# Side-chain substitutions in a minibinder against an AbiEi antitoxin domain protein

A methionine in a target loop stood out at this binding site, where aromatic side chains of the binder gathered around it. The target was an AbiEi antitoxin C-terminal domain-containing protein from Lachnospiraceae, and its partner was a 70-residue minibinder.

Target sequence: MEMNQLQSLLPKPGWIFTKNEFADLIHEVNPQYSERSVYWLLRKLQQENKIQKLGKNIFEAVCQEKQKMPYTYEHSSEWNQIVSGIEKEYPLVDFQAWELIQLNEFVNHQIAHNTVFIEVEAMLEEAVFHTLKSKFPCVLLFPSEETFYRYRSPEQTIVILKLISEAPKPVGQPYSAPLEKLLVDLFSRKLTGHLIERAEYPSVYEETFSKYLIDQKKMFRYARRRGVEEEMKELIRTSTNIKLITKER

Starting binder sequence: MTRVEKTASRLKHVIQAFMKFLATDAGPEQYPLYESREDYGDGFIDRIEELLEELRQAIEDAENGDDDDN

Predicted structure:
């Protein structure tokens, strides 16, 4: 199948599709194509910059001027010091970290006071809390909104939370919470909802999806675990131009 | 570092935290996610059982050559 013929099978640019959806399109034109041949065609389209892989068996049809990048963040010296302190004391403990100022790339109302969120596997949160409390002046364990605002520091506030075992795992940057997780936690974390105005959520979603490769299957699997999938989909449908996958399989 | 080694290390840390919990009289007032000291203690037991099963699965996967790098 020639590249021009292959490209004509793709729906509009920005369409997000699964391997199986692509296979269905190929099989409508040529039912004789094997699953290995479908995979080869997807790889060829990627090499020609006609699609981008968003995750396992999920892809996006790309306009040439709209190529997206894997998300990475150059974390603050504070974030690095905190993560290093945990890693030294608790090697191999499962934890993820992110910092509120990461969202400054995506929001209109800029965040002036950083908070570093440390999410620790179940039952080790207190141990990590005591380690960090001995080294840093403002460390809060599972704070309520009231406790957070009462005790937060403009210079450095560390918040320790429970890591949900089904949370998307770091990719490429050790311990750095992936963007798919952060997008869900805007809805699933009560404290985050008080730190970032709900009115900013469409901008965060639009900017992240326009700039970065977002694995929607991974994101919505976590959203279902957190009970916020429908609330997220409603915001995306009503307040953004983001195209959602139609089929997760 | 293998998933077996990582899981074993995590299990060790949870057991050490549990031993510290047992040696103290800390009550539920210090743990807002838990209803009582007994509830928090049950959390440790549940977590240890989970990590033992994860360890068993990691060993089985390593023997089959199907190592998960998540």
């Amino acid at each position: 199948m020639e590249m021009n013929q292959l490209q004509s099978l793709l729906p509009k640019p920005g369409w997000i599709f699964t391997k199986n959806e692509f296979a269905d399109l190929i099989h409508e034109v040529n039912p004789q194509y094997s699953e290995r041949s479908v995979y080869w065609l997807l790889r060829k389209l990627q090499q020609e910059n006609k699609i981008q892989k968003l995750g396992k068996n999920i892809f996006e049809a790309v306009c040439q001027e709209k190529q997206k990048m894997p998300y990475t963040y150059e974390h603050s010296s504070e974030w690095n010091q905190i993560v290093s302190g945990i890693e030294k004391e608790y090697p191999l403990v499962d934890f993820q970290a992110w910092e509120l100022i990461q969202l400054n790339e995506f929001v209109n109302h800029q965040i002036a006071h950083n908070t570093v969120f440390i999410e620790v596997e179940a039952m080790l949160e207190e141990a990590v809390f005591h380690t960090l409390k001995s080294k840093f002046p403002c460390v809060l364990l599972f704070p309520s909104e009231e406790t957070f605002y009462r005790y937060r520091s403009p210079e450095q506030t560390i918040v320790i939370l429970k890591l949900i075992s089904e949370a998307p795992k770091p990719v490429g940057q050790p311990y750095s919470a992936p963007l798919e997780k952060l997008l869900v936690d805007l809805f699933s974390r009560k404290l985050t909802g008080h730190l970032i105005e709900r009115a900013e959520y469409p901008s965060v979603y639009e900017e992240t999806f326009s700039k970065y490769l977002i694995d929607q299957k991974k994101m919505f699997r976590y959203a279902r675990r957190r009970g916020v999938e429908e609330e997220m989909k409603e915001l995306i449908r009503t307040s953004t131009n983001i195209k959602l996958i139609t089929k997760e399989r | 570092m293998t998933r077996v080694e990582k899981t074993a290390s995590r299990l060790k840390h949870v057991i050490q935290a549990f031993m510290k919990f047992l040696a103290t009289d800390a009550g539920p007032e210090q743990y807002p996610l838990y209803e009582s000291r007994e509830d928090y203690g049950d959390g440790f037991i549940d977590r240890i059982e989970e990590l033992l099963e994860e360890l068993r699965q990691a060993i089985e996967d390593a023997e089959n050559g199907d190592d998960d790098d998540n």

All structures and binding outcomes described here were computed, and none was measured experimentally.

Binder helix 1 lay against target residues Tyr90 to Asp94, Glu121 and Leu124. The following loop reached target Phe142 and joined helix 2 in covering the methionine, Met123. Every substitution was made in the binder, and each variant was compared with the reference, meaning the best design up to that point.

## 1. Y40H and N70D

With Y40H and N70D applied, predicted binding was reduced. Tyr40 in helix 2 had rested on target Met123 and hydrogen-bonded to Glu126, whereas the shorter histidine only grazed them. The binder's last residue also lost a faint contact with target Lys169, so the cost could not be assigned to either substitution.

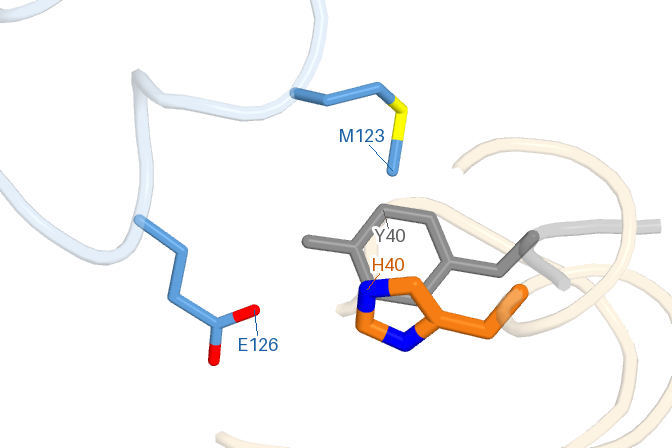
Y40H beside target Met123 and Glu126, with the old side chain gray, the new one orange and target residues blue. Here and below, any dashes link polar atoms that lie close in one sampled model; the description keeps to bonds found in a majority of the models.

## 2. F44Y and R47W

F44Y and R47W were expected to leave the strength of the complex about unchanged. In helix 2, Phe44 had contacted target Met123, and Arg47 had formed a salt bridge with target Glu121. The variant adopted a different pose, with Tyr44 hydrogen-bonded to target Glu197 and Trp47 against target Asn108, His109, Ala199 and Glu200. A similar outcome thus concealed a different interface, and the reference was kept.

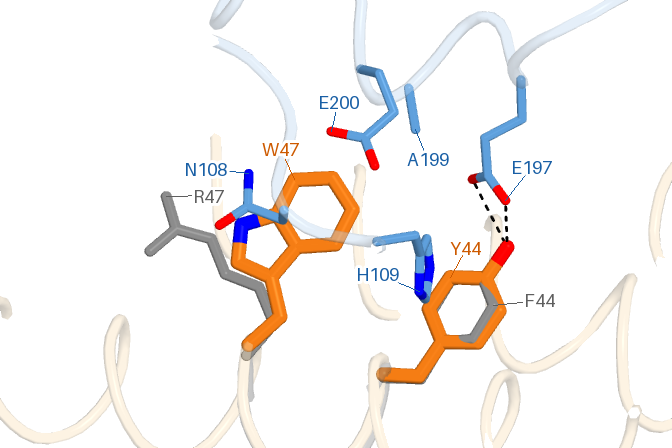
F44Y and R47W near target Asn108, His109, Glu197, Ala199 and Glu200, with the old binder laid onto the new pose.

## 3. R10M and N70E

Once the binder carried R10M and N70E, its complex was predicted to form far less readily. Arg10 in helix 1 had lain against target Asp94 and paired with Glu121, while the terminal Asn70 hardly met the target. No reliable pose emerged, plausibly because methionine offered no positive charge to this acidic patch.

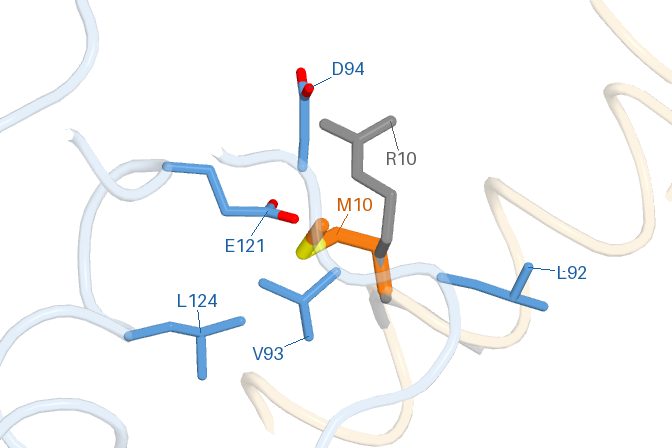
R10M laid onto the reference pose, near target Asp94, Glu121 and Leu124.

## 4. V14F and F44M

The binder with V14F and F44M was expected to bind much less avidly than the reference. Val14 in helix 1 had touched target Leu124, and Phe44 had covered target Met123. The variant could not be placed with confidence. A bulky ring may have crowded position 14, or flexible methionine may have replaced the flat face at position 44 poorly.

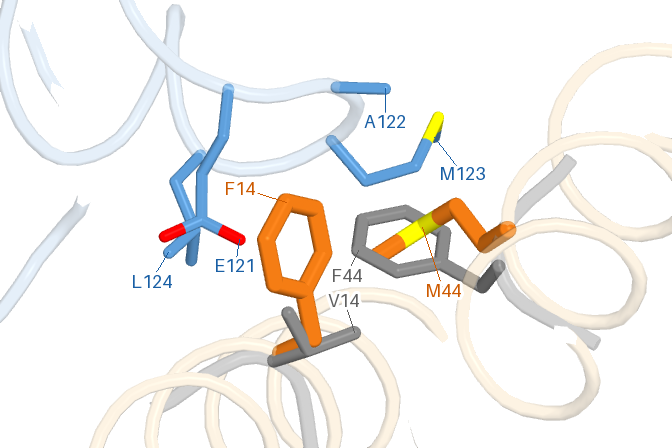
V14F and F44M laid onto the reference pose, beside target Glu121 to Leu124.

## 5. K6Y and F44D

When K6Y and F44D were made, modelled binding was severely compromised. Lys6 in helix 1 had only brushed target Leu92, whereas Phe44 had sat against target Met123. Putting a carboxylate beside that nonpolar side chain was a likely penalty, although no dependable pose was available to support the inference.

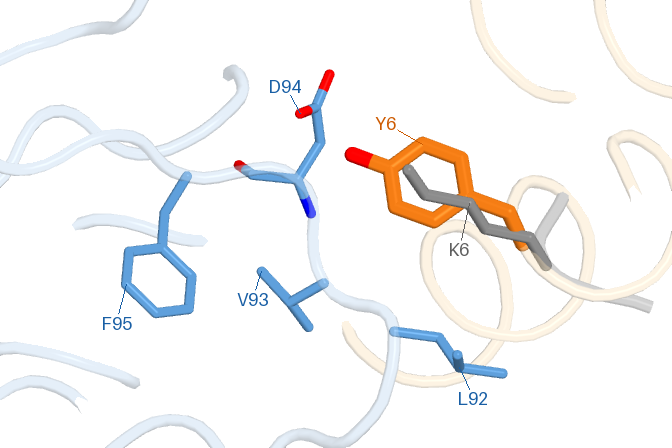
K6Y laid onto the reference pose, near target Leu92 to Phe95.

## 6. S9W and L33V

Under S9W and L33V, computed binding was worse. Ser9 in helix 1 had hydrogen-bonded to the backbone of target Pro91. Tryptophan instead spread over target Tyr90, Leu92 and Val93, while loop residue 33 moved from target Phe142 to Lys162. In the shifted pose, binder His13 also lost its hydrogen bond to Pro91, showing how changes can spread to unaltered residues.

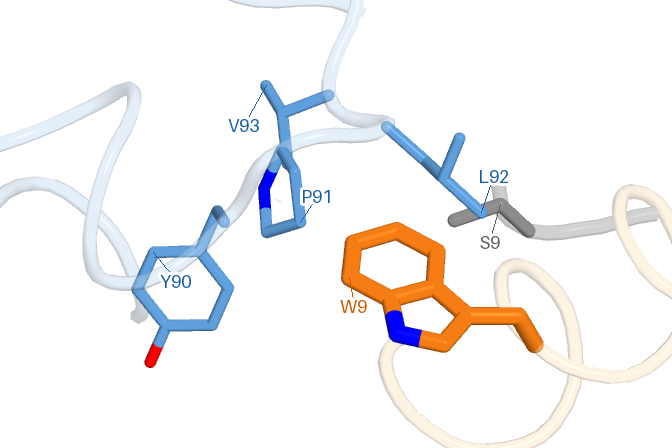
S9W beside target Tyr90, Pro91, Leu92 and Val93.

## 7. S9N and R47Q

With S9N and R47Q applied, predicted binding was greatly reduced, and the binder's position became uncertain. Both new side chains were polar, but glutamine lacked the charge that had paired Arg47 with target Glu121. Asparagine may also have been too long to reproduce serine's hydrogen bond to the target backbone.

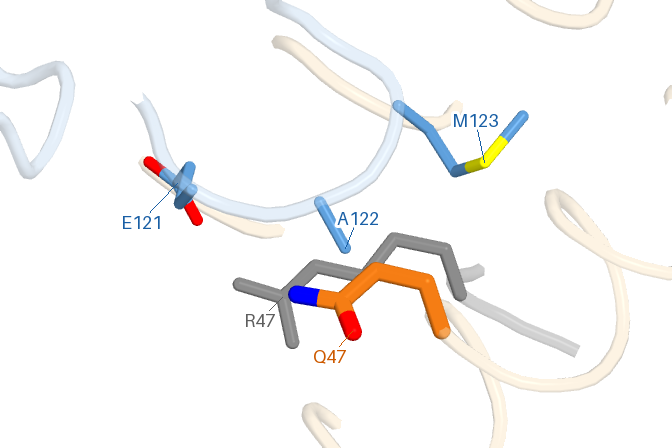
R47Q beside target Glu121, Ala122 and Met123.

## 8. Y34F and Y40I

Y34F and Y40I were expected to strengthen the complex greatly, and this variant became the reference. Phe34 in the loop kept its contact with target Met123. Ile40 scarcely reached that methionine and gave up the hydrogen bond to target Glu126, while binder Pro32 gained contact with target Leu141.

That hydrogen bond was therefore dispensable here. Removing the hydroxyls may have suited the nonpolar surroundings, but the contacts did not fully explain the gain, and neither substitution was tested alone.

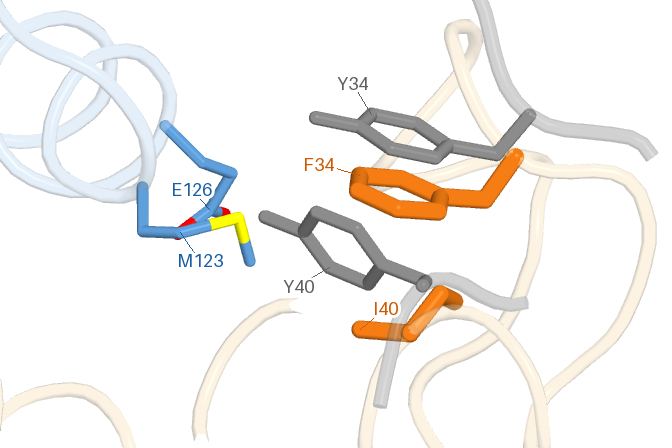
Y34F and Y40I near target Met123 and Glu126.

## 9. D25G

Once the binder carried D25G, its complex was predicted to form about as readily as before. Neither aspartate nor glycine at this loop position made lasting contact with the target, which probably explained the indifference. The substitution was not retained.

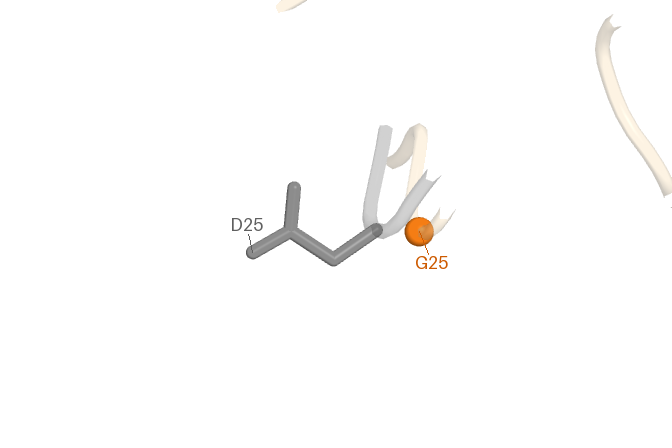
D25G, with no target residue close enough to be drawn.

## 10. R10H and H13R

The binder with R10H and H13R was expected to bind far less avidly, and it had no convincing pose. In helix 1, His13 had nestled among target Tyr90, Val93 and Leu124. The swap presumably put a charge into that hydrophobic patch while leaving target Glu121 facing a shorter, mostly neutral histidine.

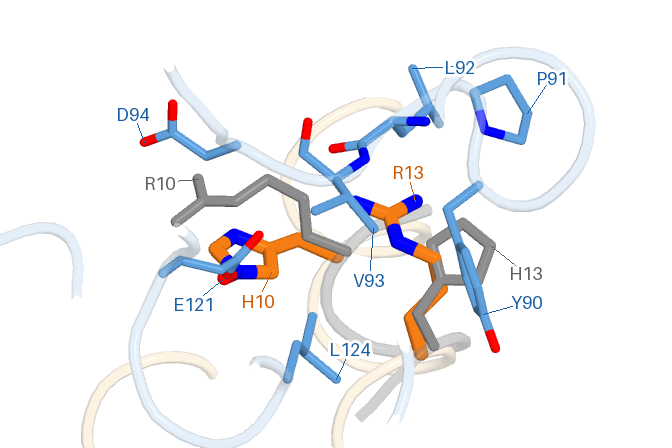
R10H and H13R near target Tyr90 to Asp94, Glu121 and Leu124.

## 11. A17L and Y31L

When A17L and Y31L were made, modelled binding was badly compromised, with no trustworthy placement. Ala17 in helix 1 had sat just within reach of target Met123 and Leu124, and loop residue Tyr31 had leaned on target Glu126. Leucine may have been too large for the first position or the wrong shape for the second.

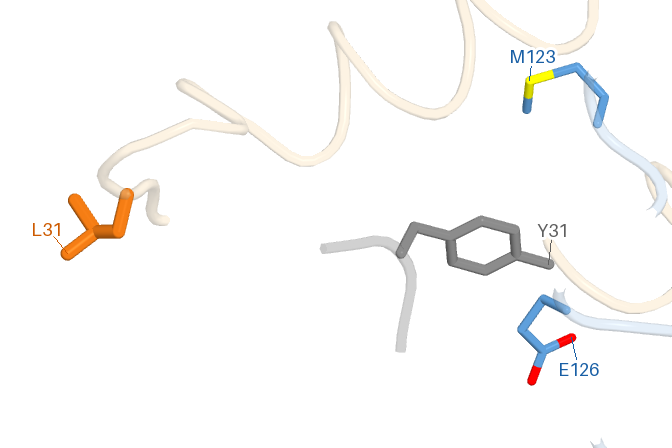
Y31L laid onto the reference pose, near target Met123 and Glu126.

## 12. S9L and L33F

Under S9L and L33F, computed binding was far worse, and the pose was unresolved. Leucine's side chain could not replace the hydrogen bond from Ser9 to target Pro91. Phenylalanine may also have fitted poorly where Leu33 had met target Phe142.

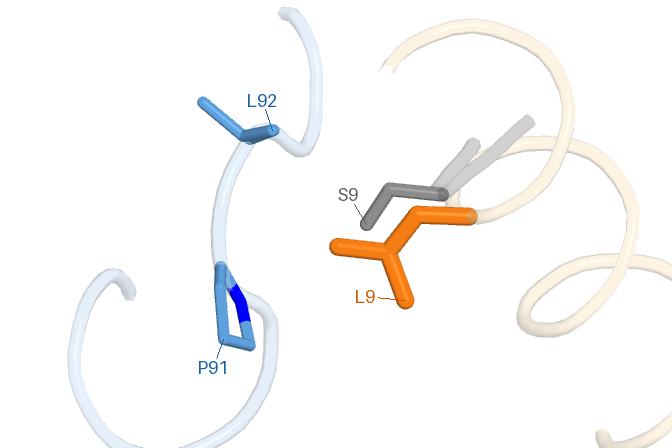
S9L beside target Pro91 and Leu92.

## 13. R10W

With R10W applied, predicted binding fell sharply, and no reliable arrangement remained. This single substitution isolated the importance of Arg10. Like methionine and histidine before it, tryptophan presumably could not stand in for a long, positive side chain paired with target Glu121.

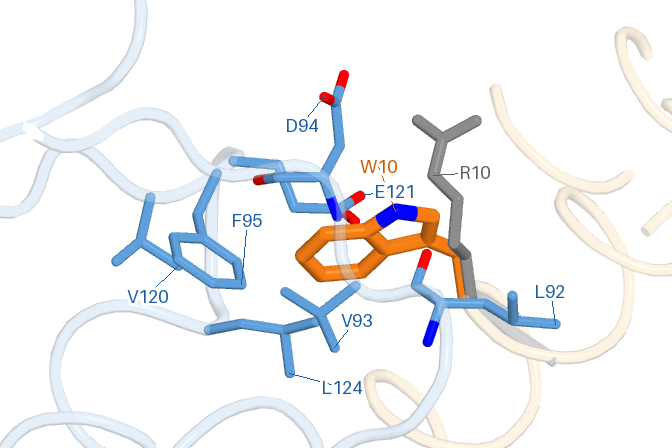
R10W laid onto the reference pose, near target Leu92 to Phe95, Glu121 and Leu124.

## 14. P32W

P32W was expected to weaken the complex greatly. Pro32 had fitted against target Leu141 and Phe142, but the variant had no well-defined position on the target. Proline is compact and restricts the backbone, so tryptophan may have both crowded the contact and loosened the loop.

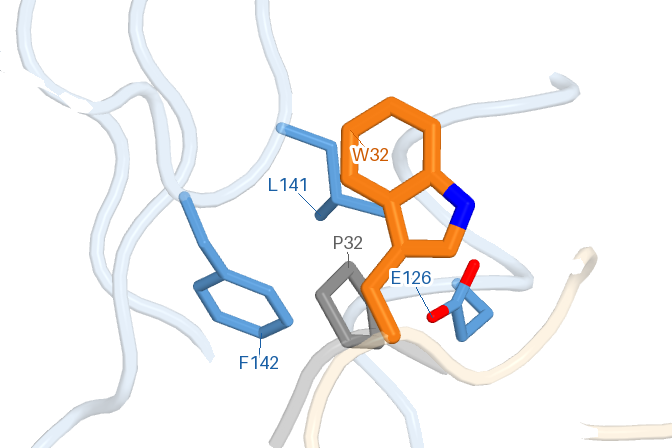
P32W near target Glu126, Leu141 and Phe142.

## 15. K6R and H13F

Once the binder carried K6R and H13F, its complex was predicted to form more readily, and both substitutions entered the reference. Arg6 lay against target Leu92, which lysine had only skimmed. Phe13 lost histidine's hydrogen bond but contacted target Tyr90, Pro91, Val93 and Leu124. Better nonpolar packing plausibly outweighed that loss, although the two contributions were not separated.

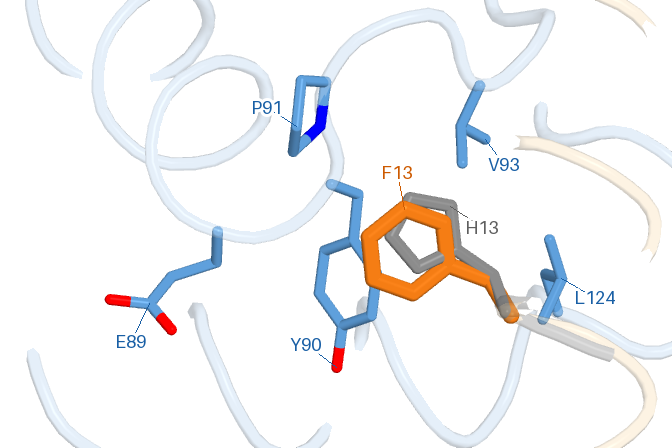
H13F among target Glu89, Tyr90, Pro91, Val93 and Leu124.

## 16. M1V

The binder with M1V was expected to bind more avidly, and it became the reference. Both methionine and valine at the amino terminus rested on target Leu92, so the contacts did not explain the improvement.

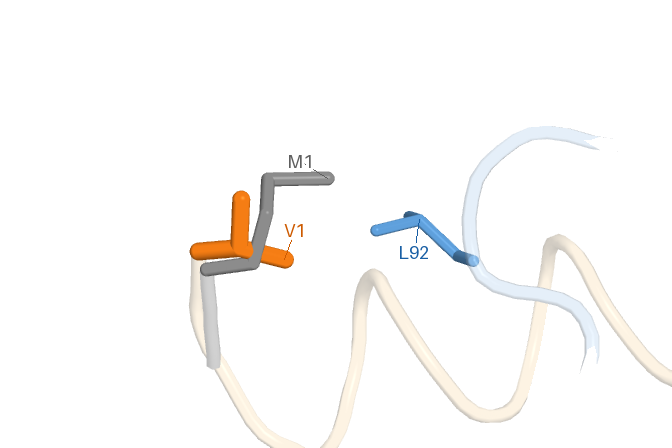
M1V beside target Leu92.

## 17. G43Q and R47F

When G43Q and R47F were made in helix 2, modelled binding was heavily compromised. Gln43 gained contact with target Met123, and Phe47 still covered target Ala122 and Met123, but the salt bridge to Glu121 disappeared. In this pose, packing apparently could not compensate for the missing charge pair.

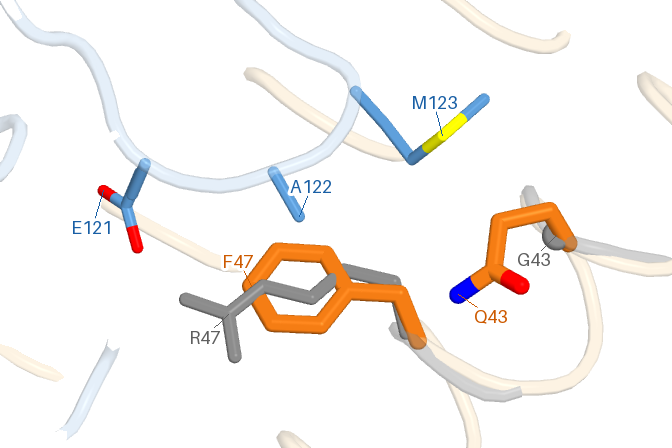
G43Q and R47F beside target Glu121, Ala122 and Met123.

## 18. Y31H and F44I

Under Y31H and F44I, computed binding was much worse. Residue 31 left target Glu126 for Phe142, and binder Pro32 lost contact with target Leu141. Ile44 still touched target Met123. Either the rearranged loop contacts or the loss of an aromatic ring against methionine could have been responsible.

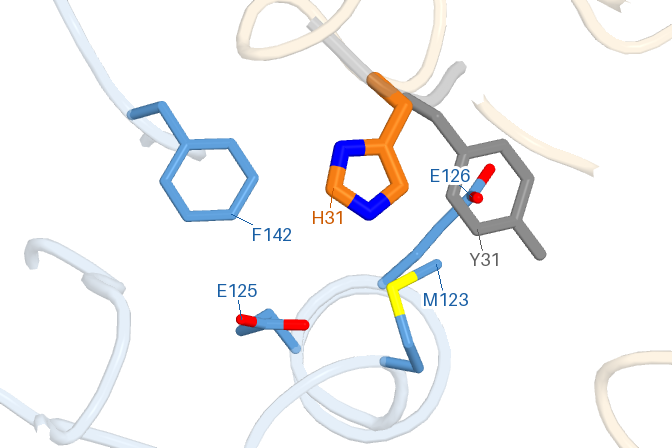
Y31H near target Met123, Glu125, Glu126 and Phe142.

## The best design and what the target favored

Variant 16 was the best overall, with predicted binding far better than that of the start. It carried M1V, K6R, H13F, Y34F and Y40I.

Final binder sequence: VTRVERTASRLKFVIQAFMKFLATDAGPEQYPLFESREDIGDGFIDRIEELLEELRQAIEDAENGDDDDN

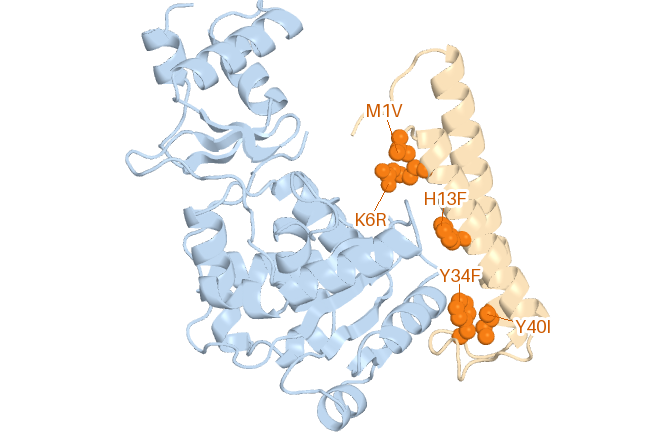
The final complex, with the target pale blue, the binder pale orange and side chains that differ from the start as orange spheres.

The predictions favored arginines at binder positions 10 and 47, both paired with target Glu121. Along helix 1, they favored a small hydrogen-bonding serine at 9 for the backbone of target Pro91, phenylalanine at 13 for the hydrophobic patch, and compact valine at 14 for target Leu124. Binder Val1 and Arg6 covered target Leu92.

Around target Met123, the preferred design had phenylalanines at 34 and 44, with isoleucine nearby at 40. Its loop set Tyr31 against target Glu126, and Pro32 and Leu33 against target Phe142.

The predictions argued against removing either salt bridge in this pose, enlarging residues 9, 14, 17 or 32, and placing charge at 13 or 44. Of these cautions, those for Arg10 and Pro32 were the firmest, because they rested on single substitutions, while the others were inferred from paired changes.